The binder covered a patch of a DUF4625 domain-containing protein from the Bacteroidota/Chlorobiota group, where strands rich in phenylalanine, leucine and serine meet loops bearing prolines, further hydrophobic side chains and a tyrosine. The structures and effects on binding described here are computational predictions that have not been tested experimentally.

Target sequence: MKYLSCVLLFTTLLLVSSCKDNSTEATDEFSNVLTLGTGLNPQNLFQLTGEGTAFTKNTPIFFRLESKDDMAGSTVRIKIELKTNGTYGENKSFDFPNPQSYGHILLSSFTLDAAGSYRATGILVTGNKTLATKEFVVN

Starting minibinder, 66 residues: SQFYVRRFNESTERITQYQQDGDRPGAIREAREHIQVVKENAGQIEPRNVELMLILLGQLLEQLLQ

Predicted starting complex, target first:
């Protein structure tokens, strides 16, 4: 005889629970991280293999840039700085398109022809936003 | 599928070997040839992987031609 009151309470509880779950999971999904490696994982091309910070000159250095910002349709710059007398200075820059389907992840490669200590910085060109950095060496 | 992913990885390894051998024309030829393999077989490759392969090979080729 009092089923109407129970149904209303049940429906209200469901709505409150749904809102909280979506907010929490969305904020923790991606980080601002630049990773370097010697190749792509043959099981998943969106992951690196040979992750590290030491590489060989005249050999492609693969990178994976993860971003909290959706980079879809944007140009990303990988700025390479060389350490000279203890100070990093700009050496090269590489511009990469980020396809709509990639969103928060960009993978590509670059090659350097001189040994040294370097720093790579991922930059979202629109707005000149620095996303992540990674120090590495070339031998 | 995995067949085309393996062939792509083998191609990038050959490009690297050509560069280490000082054979820049060989590296350019391999990059151009594999771009065509990906384009001609795009229907048998996951769309995100096609896009990645073409962007990566295109960047390798661009850097080799400078």
């Amino acid at each position: 005889m009092k089923y109407l009151s129970c149904v209303l309470l049940f429906t209200t509880l469901l709505l409150v629970s749904s809102c909280k779950d979506n907010s929490t999971e969305a904020t923790d999904e991606f980080s601002n991280v630049l990773t370097l490696g010697t190749g792509l994982n043959p099981q998943n091309l969106f992951q690196l293999t040979g992750e590290g910070t030491a590489f060989t000159k005249n050999t492609p250095i693969f990178f994976r840039l993860e971003s909290k910002d959706d980079m879809a349709g944007s140009t990303v710059r990988i700025k390479i700085e060389l350490k000279t007398n203890g100070t990093y200075g700009e050496n090269k820059s590489f511009d990469f398109p980020n396809p709509q389907s990639y969103g928060h992840i960009l993978l590509s490669s670059f090659t350097l022809d001189a040994a040294g200590s370097y720093r790579a910085t991922g930059i979202l060109v629109t707005g000149n936003k620095t996303l992540a950095t990674k120090e590495f060496v070339v031998n | 599928s995995q067949f085309y992913v393996r062939r792509f990885n083998e191609s990038t390894e050959r490009i690297t070997q050509y560069q280490q051998d000082g054979d820049r024309p060989g590296a350019i030829r391999e990059a151009r040839e594999h771009i065509q393999v990906v384009k001609e077989n795009a229907g048998q490759i996951e769309p995100r992987n096609v896009e990645l392969m073409l962007i990566l090979l295109g960047q390798l080729l661009e850097q080799l031609l400078q």

Helix 3 of the binder made most of the contacts, running from the target's Phe46 and Tyr102 across the strands to Phe94. Helix 1 met the target's loops at Pro42, Leu45, Thr59 and Pro60.

## Design 1: N49D

The N49D swap in helix 3 was expected to reduce affinity sharply. The binder's Asn49 rested against the target's Leu45, and aspartate did the same. Since the two have nearly the same shape, the likely cost was a negative charge beside a hydrophobic side chain.

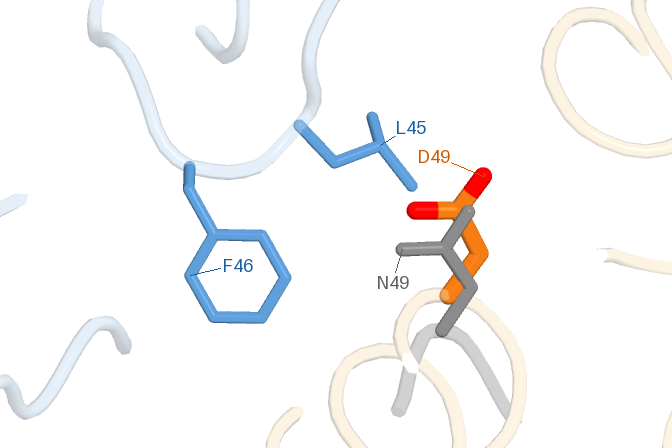
N49D beside the target's Leu45 and Phe46, with the old side chain gray, the new one orange and target residues blue. Throughout, dashed lines are the polar contacts of just the one model drawn; the discussion ignores those that don't recur across predictions.

## Design 2: N49L

With N49L, the design was expected to be a much weaker binder than the start. Leucine might seem a natural partner for the target's Leu45, but the variant could not be placed reliably. Together with N49D, this suggested a preference for a small, neutral, polar residue here.

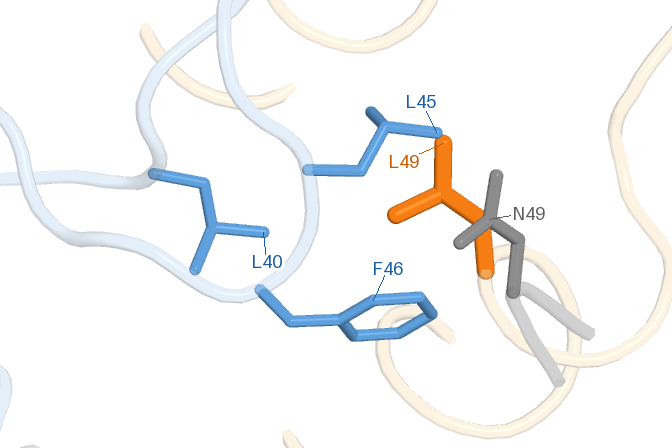
N49L with the target's Leu40, Leu45 and Phe46.

## Design 3: R48P

R48P, early in helix 3, was expected to reduce affinity greatly. The binder's Arg48 had lain against the target's Phe46, and no dependable complex emerged with proline. Proline lacks the reach to cover an aromatic ring as arginine can, and it may also have strained the backbone.

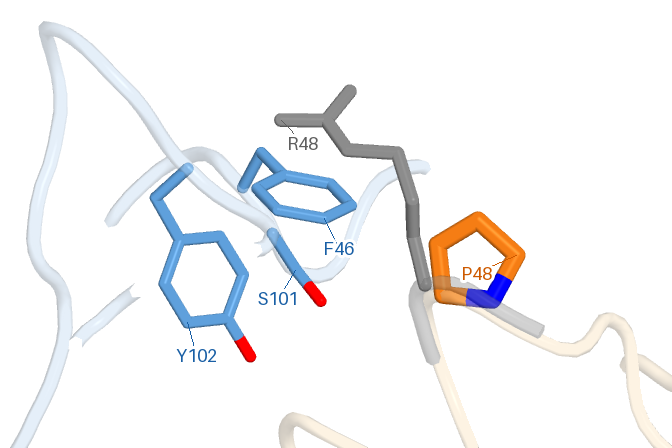
R48P near the target's Phe46, Ser101 and Tyr102.

## Design 4: L52A

A far weaker binder was expected from L52A. Leu52, on the binder's helix 3, bridged two target loops by touching Leu45, Phe46 and Tyr102, and its backbone hydrogen-bonded to that tyrosine. The variant's position on the target was uncertain, plausibly because a methyl group could not fill this hydrophobic space.

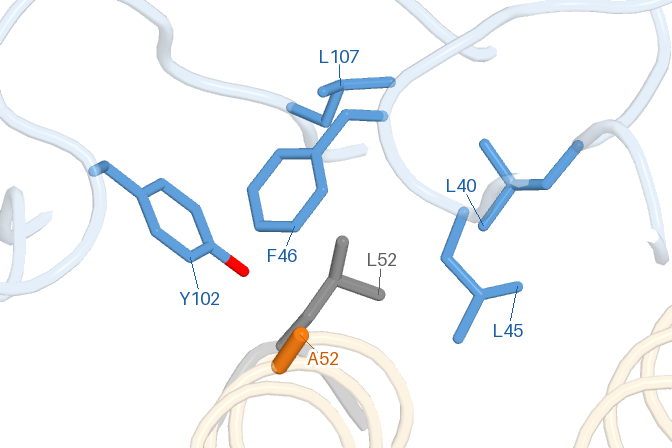
L52A among the target's Leu40, Leu45, Phe46, Tyr102 and Leu107.

## Design 5: Q20N

In helix 1, Q20N was expected to reduce affinity by a wide margin. The binder's Gln20 had formed a hydrogen bond with the target's Thr59. Asparagine carries the same amide on a shorter arm and may have fallen short, though there was no trustworthy bound model to check this against.

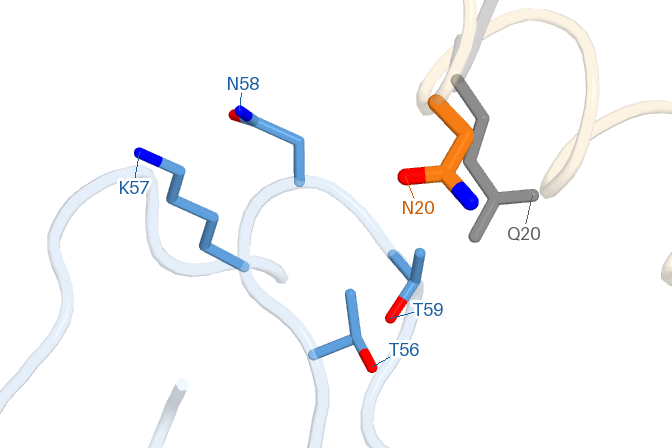
Q20N beside the target's Thr56, Lys57, Asn58 and Thr59.

## Design 6: E51L

The E51L design was expected to be a much weaker binder. In helix 3, Glu51 had leaned on the target's Pro99 and Tyr102 and hydrogen-bonded to its Ser101. A leucine side chain cannot make that bond, which may be why the variant found no convincing binding mode.

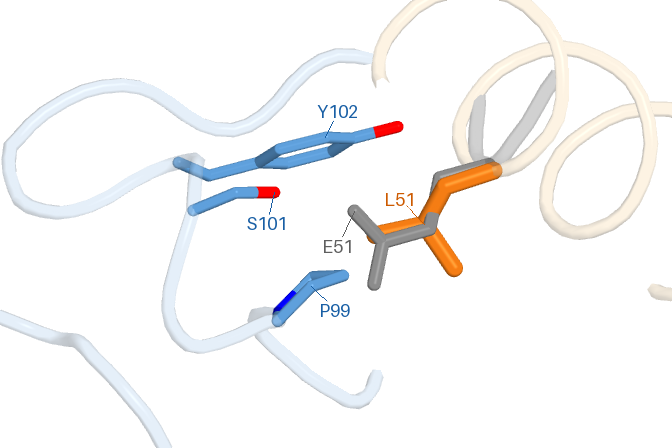
E51L laid onto the earlier design's pose, with the target's Pro99, Ser101 and Tyr102.

## Design 7: L52M

L52M was expected to reduce affinity severely. Where the binder's Leu52 had fitted among the target's Leu45, Phe46 and Tyr102, methionine left the complex poorly defined. Hydrophobicity alone seemed insufficient, and with the alanine result this pointed to a need for leucine's size and branched shape.

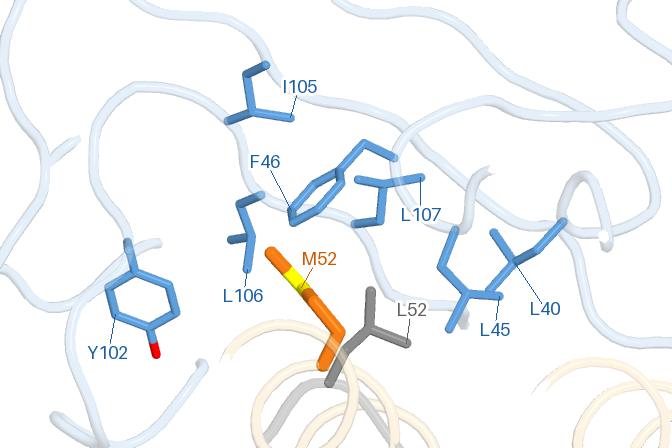
L52M with nearby target residues, including Leu45, Phe46, Tyr102 and Leu107.

## Design 8: R48S

Making R48S was expected to give a far weaker binder, so the start remained the best design so far. The binder's Arg48 had covered the target's Phe46, while the serine variant had no reliable placement. Serine lacks proline's rigid ring, so loss of the long side chain was the simplest explanation for both swaps.

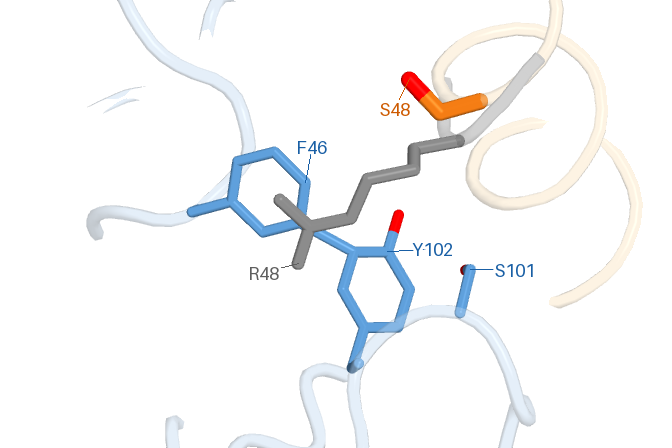
R48S near the target's Phe46, Ser101 and Tyr102.

## Design 9: L60M

L60M, toward the end of helix 3, was expected to enhance affinity and was carried forward. Both leucine and methionine sat against the target's Pro60. Elsewhere, the binder's Leu52 gained contact with the target's Leu107, while its Glu51 drew away from the target's Pro99 and Tyr102. The flexible methionine may have let the helix settle better, although the contacts gave no clear cause.

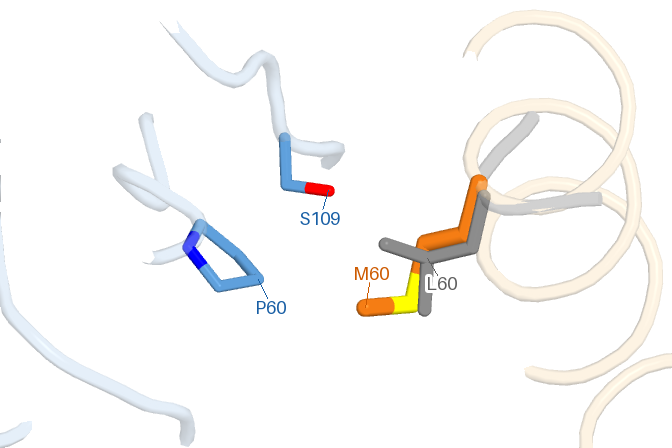
L60M beside the target's Pro60 and Ser109.

## Design 10: R48Q

Added to the L60M design, R48Q was expected to reduce affinity and was dropped. Glutamine still reached the target's Phe46. The binder's Glu51 regained the target's Tyr102, but its Leu52 lost the target's Leu107. The penalty was milder than proline or serine had incurred in the starting design, suggesting that length supplied part of what arginine offered.

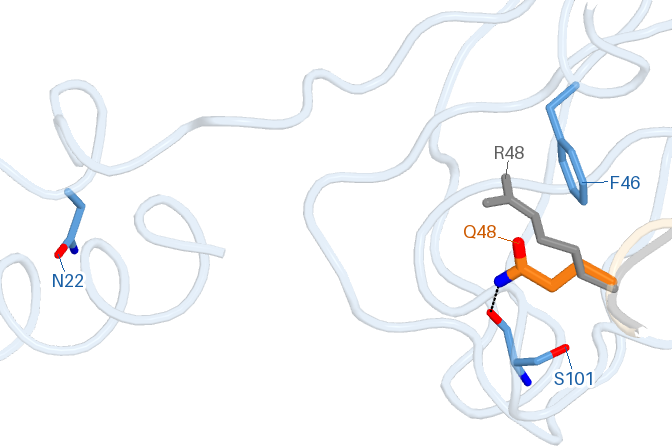
R48Q with the target's Asn22, Phe46 and Ser101.

## Design 11: I55N

I55N was expected to make a stronger binder, and it joined L60M in the best design so far. In the middle of helix 3, Ile55 had touched the target's Pro99, whereas Asn55 hydrogen-bonded to the target's Tyr102. The gain need not have come from that bond, since the swap also removed a bulky, beta-branched side chain that may have fitted awkwardly beside the loop.

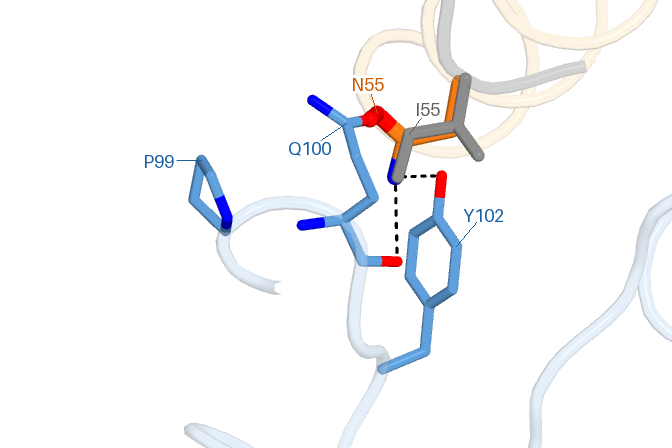
I55N beside the target's Pro99, Gln100 and Tyr102.

## Design 12: N55A

N55A was expected to leave affinity about unchanged, and the binder kept Asn55. Alanine gave up the hydrogen bond and only grazed the target's Tyr102. That bond therefore seemed to matter little, making removal of isoleucine the likelier source of the earlier gain.

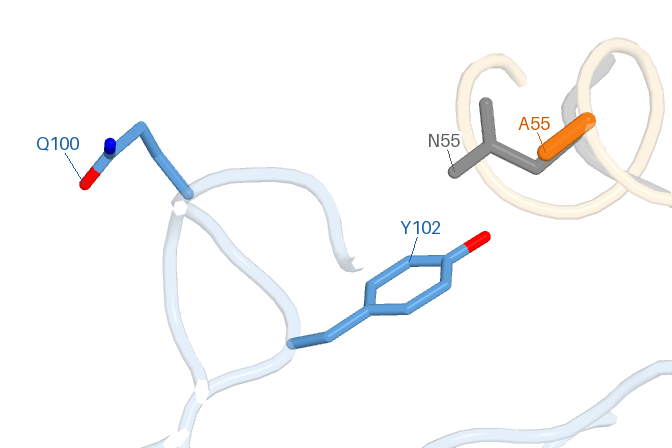
N55A with the target's Gln100 and Tyr102.

## Design 13: Q59L

Against the best design so far, Q59L was expected to reduce affinity steeply. Gln59 in helix 3 had rested on the target's Phe96, and leucine touched both Phe96 and Pro97. The added contact did not explain the result. Perhaps a polar amide was better suited to this part of the strand.

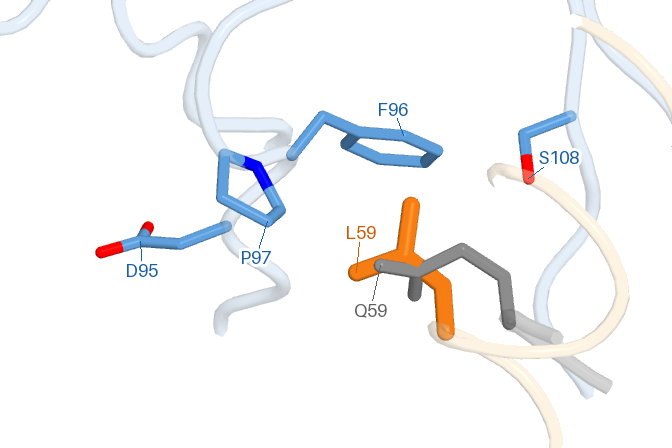
Q59L near the target's Asp95, Phe96, Pro97 and Ser108.

## Design 14: N9V

The helix 1 swap N9V was expected to enhance affinity, and it was kept alongside I55N and L60M. Like asparagine, valine lay against the target's Pro42, and the binder's Gln2 gained a hydrogen bond to that proline's backbone. A nonpolar side chain probably matched the proline ring better and helped seat the helix.

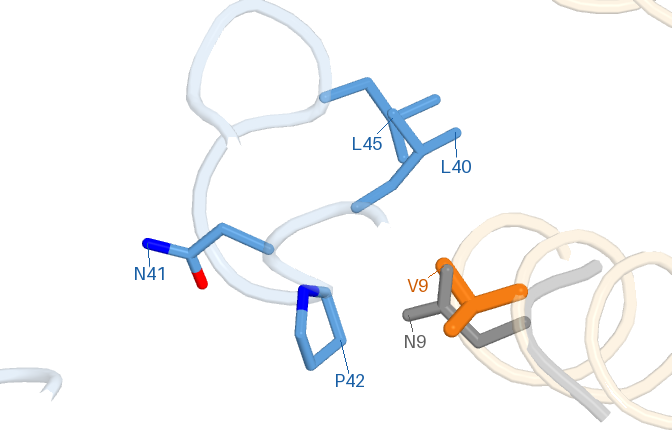
N9V beside the target's Leu40, Asn41, Pro42 and Leu45.

## Design 15: Q59L with Val9 present

On the updated design, Q59L was expected to give a weaker binder and was left out. By now the binder's Gln59 both touched the target's Phe96 and hydrogen-bonded to the backbone of its Asp95, and leucine kept only the Phe96 contact. The backbones of the binder's Glu51 and Leu52 lost their bonds to the target's Tyr102, and its Leu56 left the target's Leu40. A new bond from the binder's Arg48 to the Tyr102 backbone apparently did not compensate. Both Q59L designs suggested that this strand preferred a polar partner.

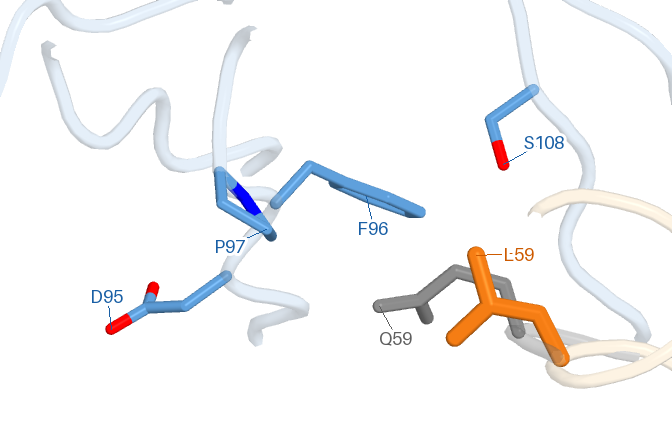
Q59L with the target's Asp95, Phe96, Pro97 and Ser108.

## Design 16: N55V

N55V was expected to reduce affinity and was not kept. In the best design so far, the binder's Asn55 now lay against the target's Pro99. Valine only brushed the target's Pro99, Tyr102 and Ser108, and the neighboring binder residue Leu56 lost the target's Leu40 and Ser109. Since isoleucine and valine both trailed asparagine while alanine matched it, beta-branching was a plausible culprit.

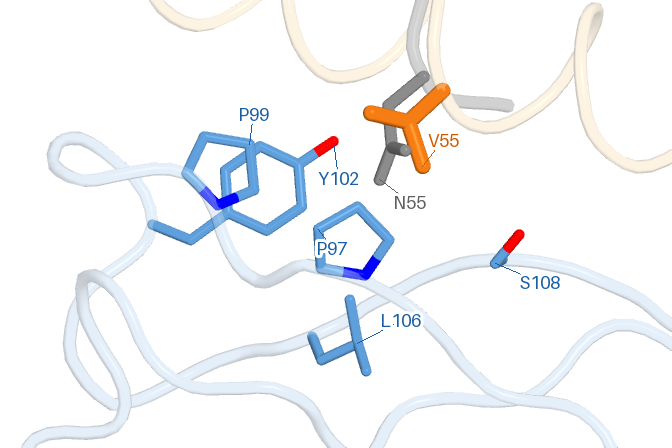
N55V among the target's Pro97, Pro99, Tyr102, Leu106 and Ser108.

## Design 17: L52K

The design carrying L52K was expected to be a far weaker binder. Lysine still met the target's Leu45 and Phe46, but lost leucine's packing and backbone bond with Tyr102. The binder's Glu51 and Gln59 also lost bonds to the target's Tyr102 and Asp95, respectively, and its Leu56 parted from the target's Ser109. Like alanine and methionine, lysine lacked leucine's shape, and its charge probably suited this hydrophobic site poorly.

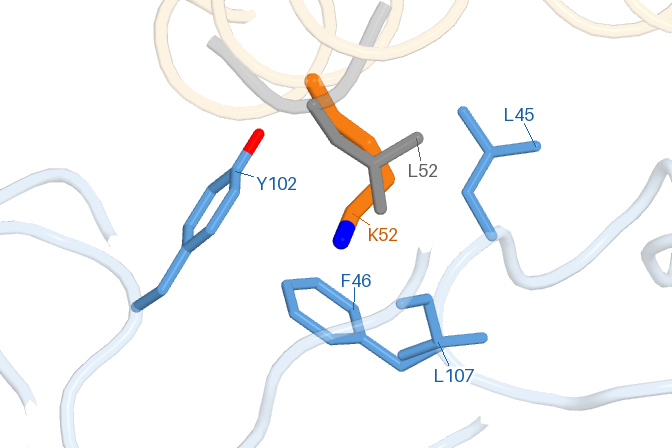
L52K with the target's Leu45, Phe46, Tyr102 and Leu107.

## What the target wanted

The best design overall combined N9V, I55N and L60M, and was expected to be a much stronger binder than the start, with a confidently modeled interface.

Final sequence: SQFYVRRFVESTERITQYQQDGDRPGAIREAREHIQVVKENAGQIEPRNVELMLNLLGQMLEQLLQ

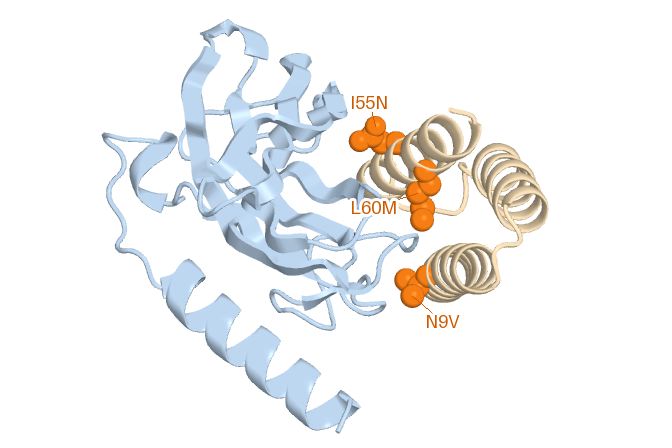
The final complex, with the target pale blue, the binder pale orange and the side chains changed by N9V, I55N and L60M as orange spheres.

The predictions favored a hydrophobic center on the binder's helix 3, with leucine at 52 among the target's Leu45, Phe46 and Tyr102, and methionine at 60 on its Pro60. Helix 1 did better with valine at 9 against the target's Pro42. The binder's Leu56 and Gln63 also contacted the strands, but were never varied.

Around that center, the predictions favored particular polar residues on the binder: a long arginine at 48, neutral asparagine at 49, glutamate at 51, and glutamine at 20 and 59. Position 55 accepted asparagine or alanine. The changes they disfavored were beta-branching at 55, shorter side chains at 20 or 48, aspartate at 49, leucine at 49, 51 or 59, and every tested replacement of Leu52.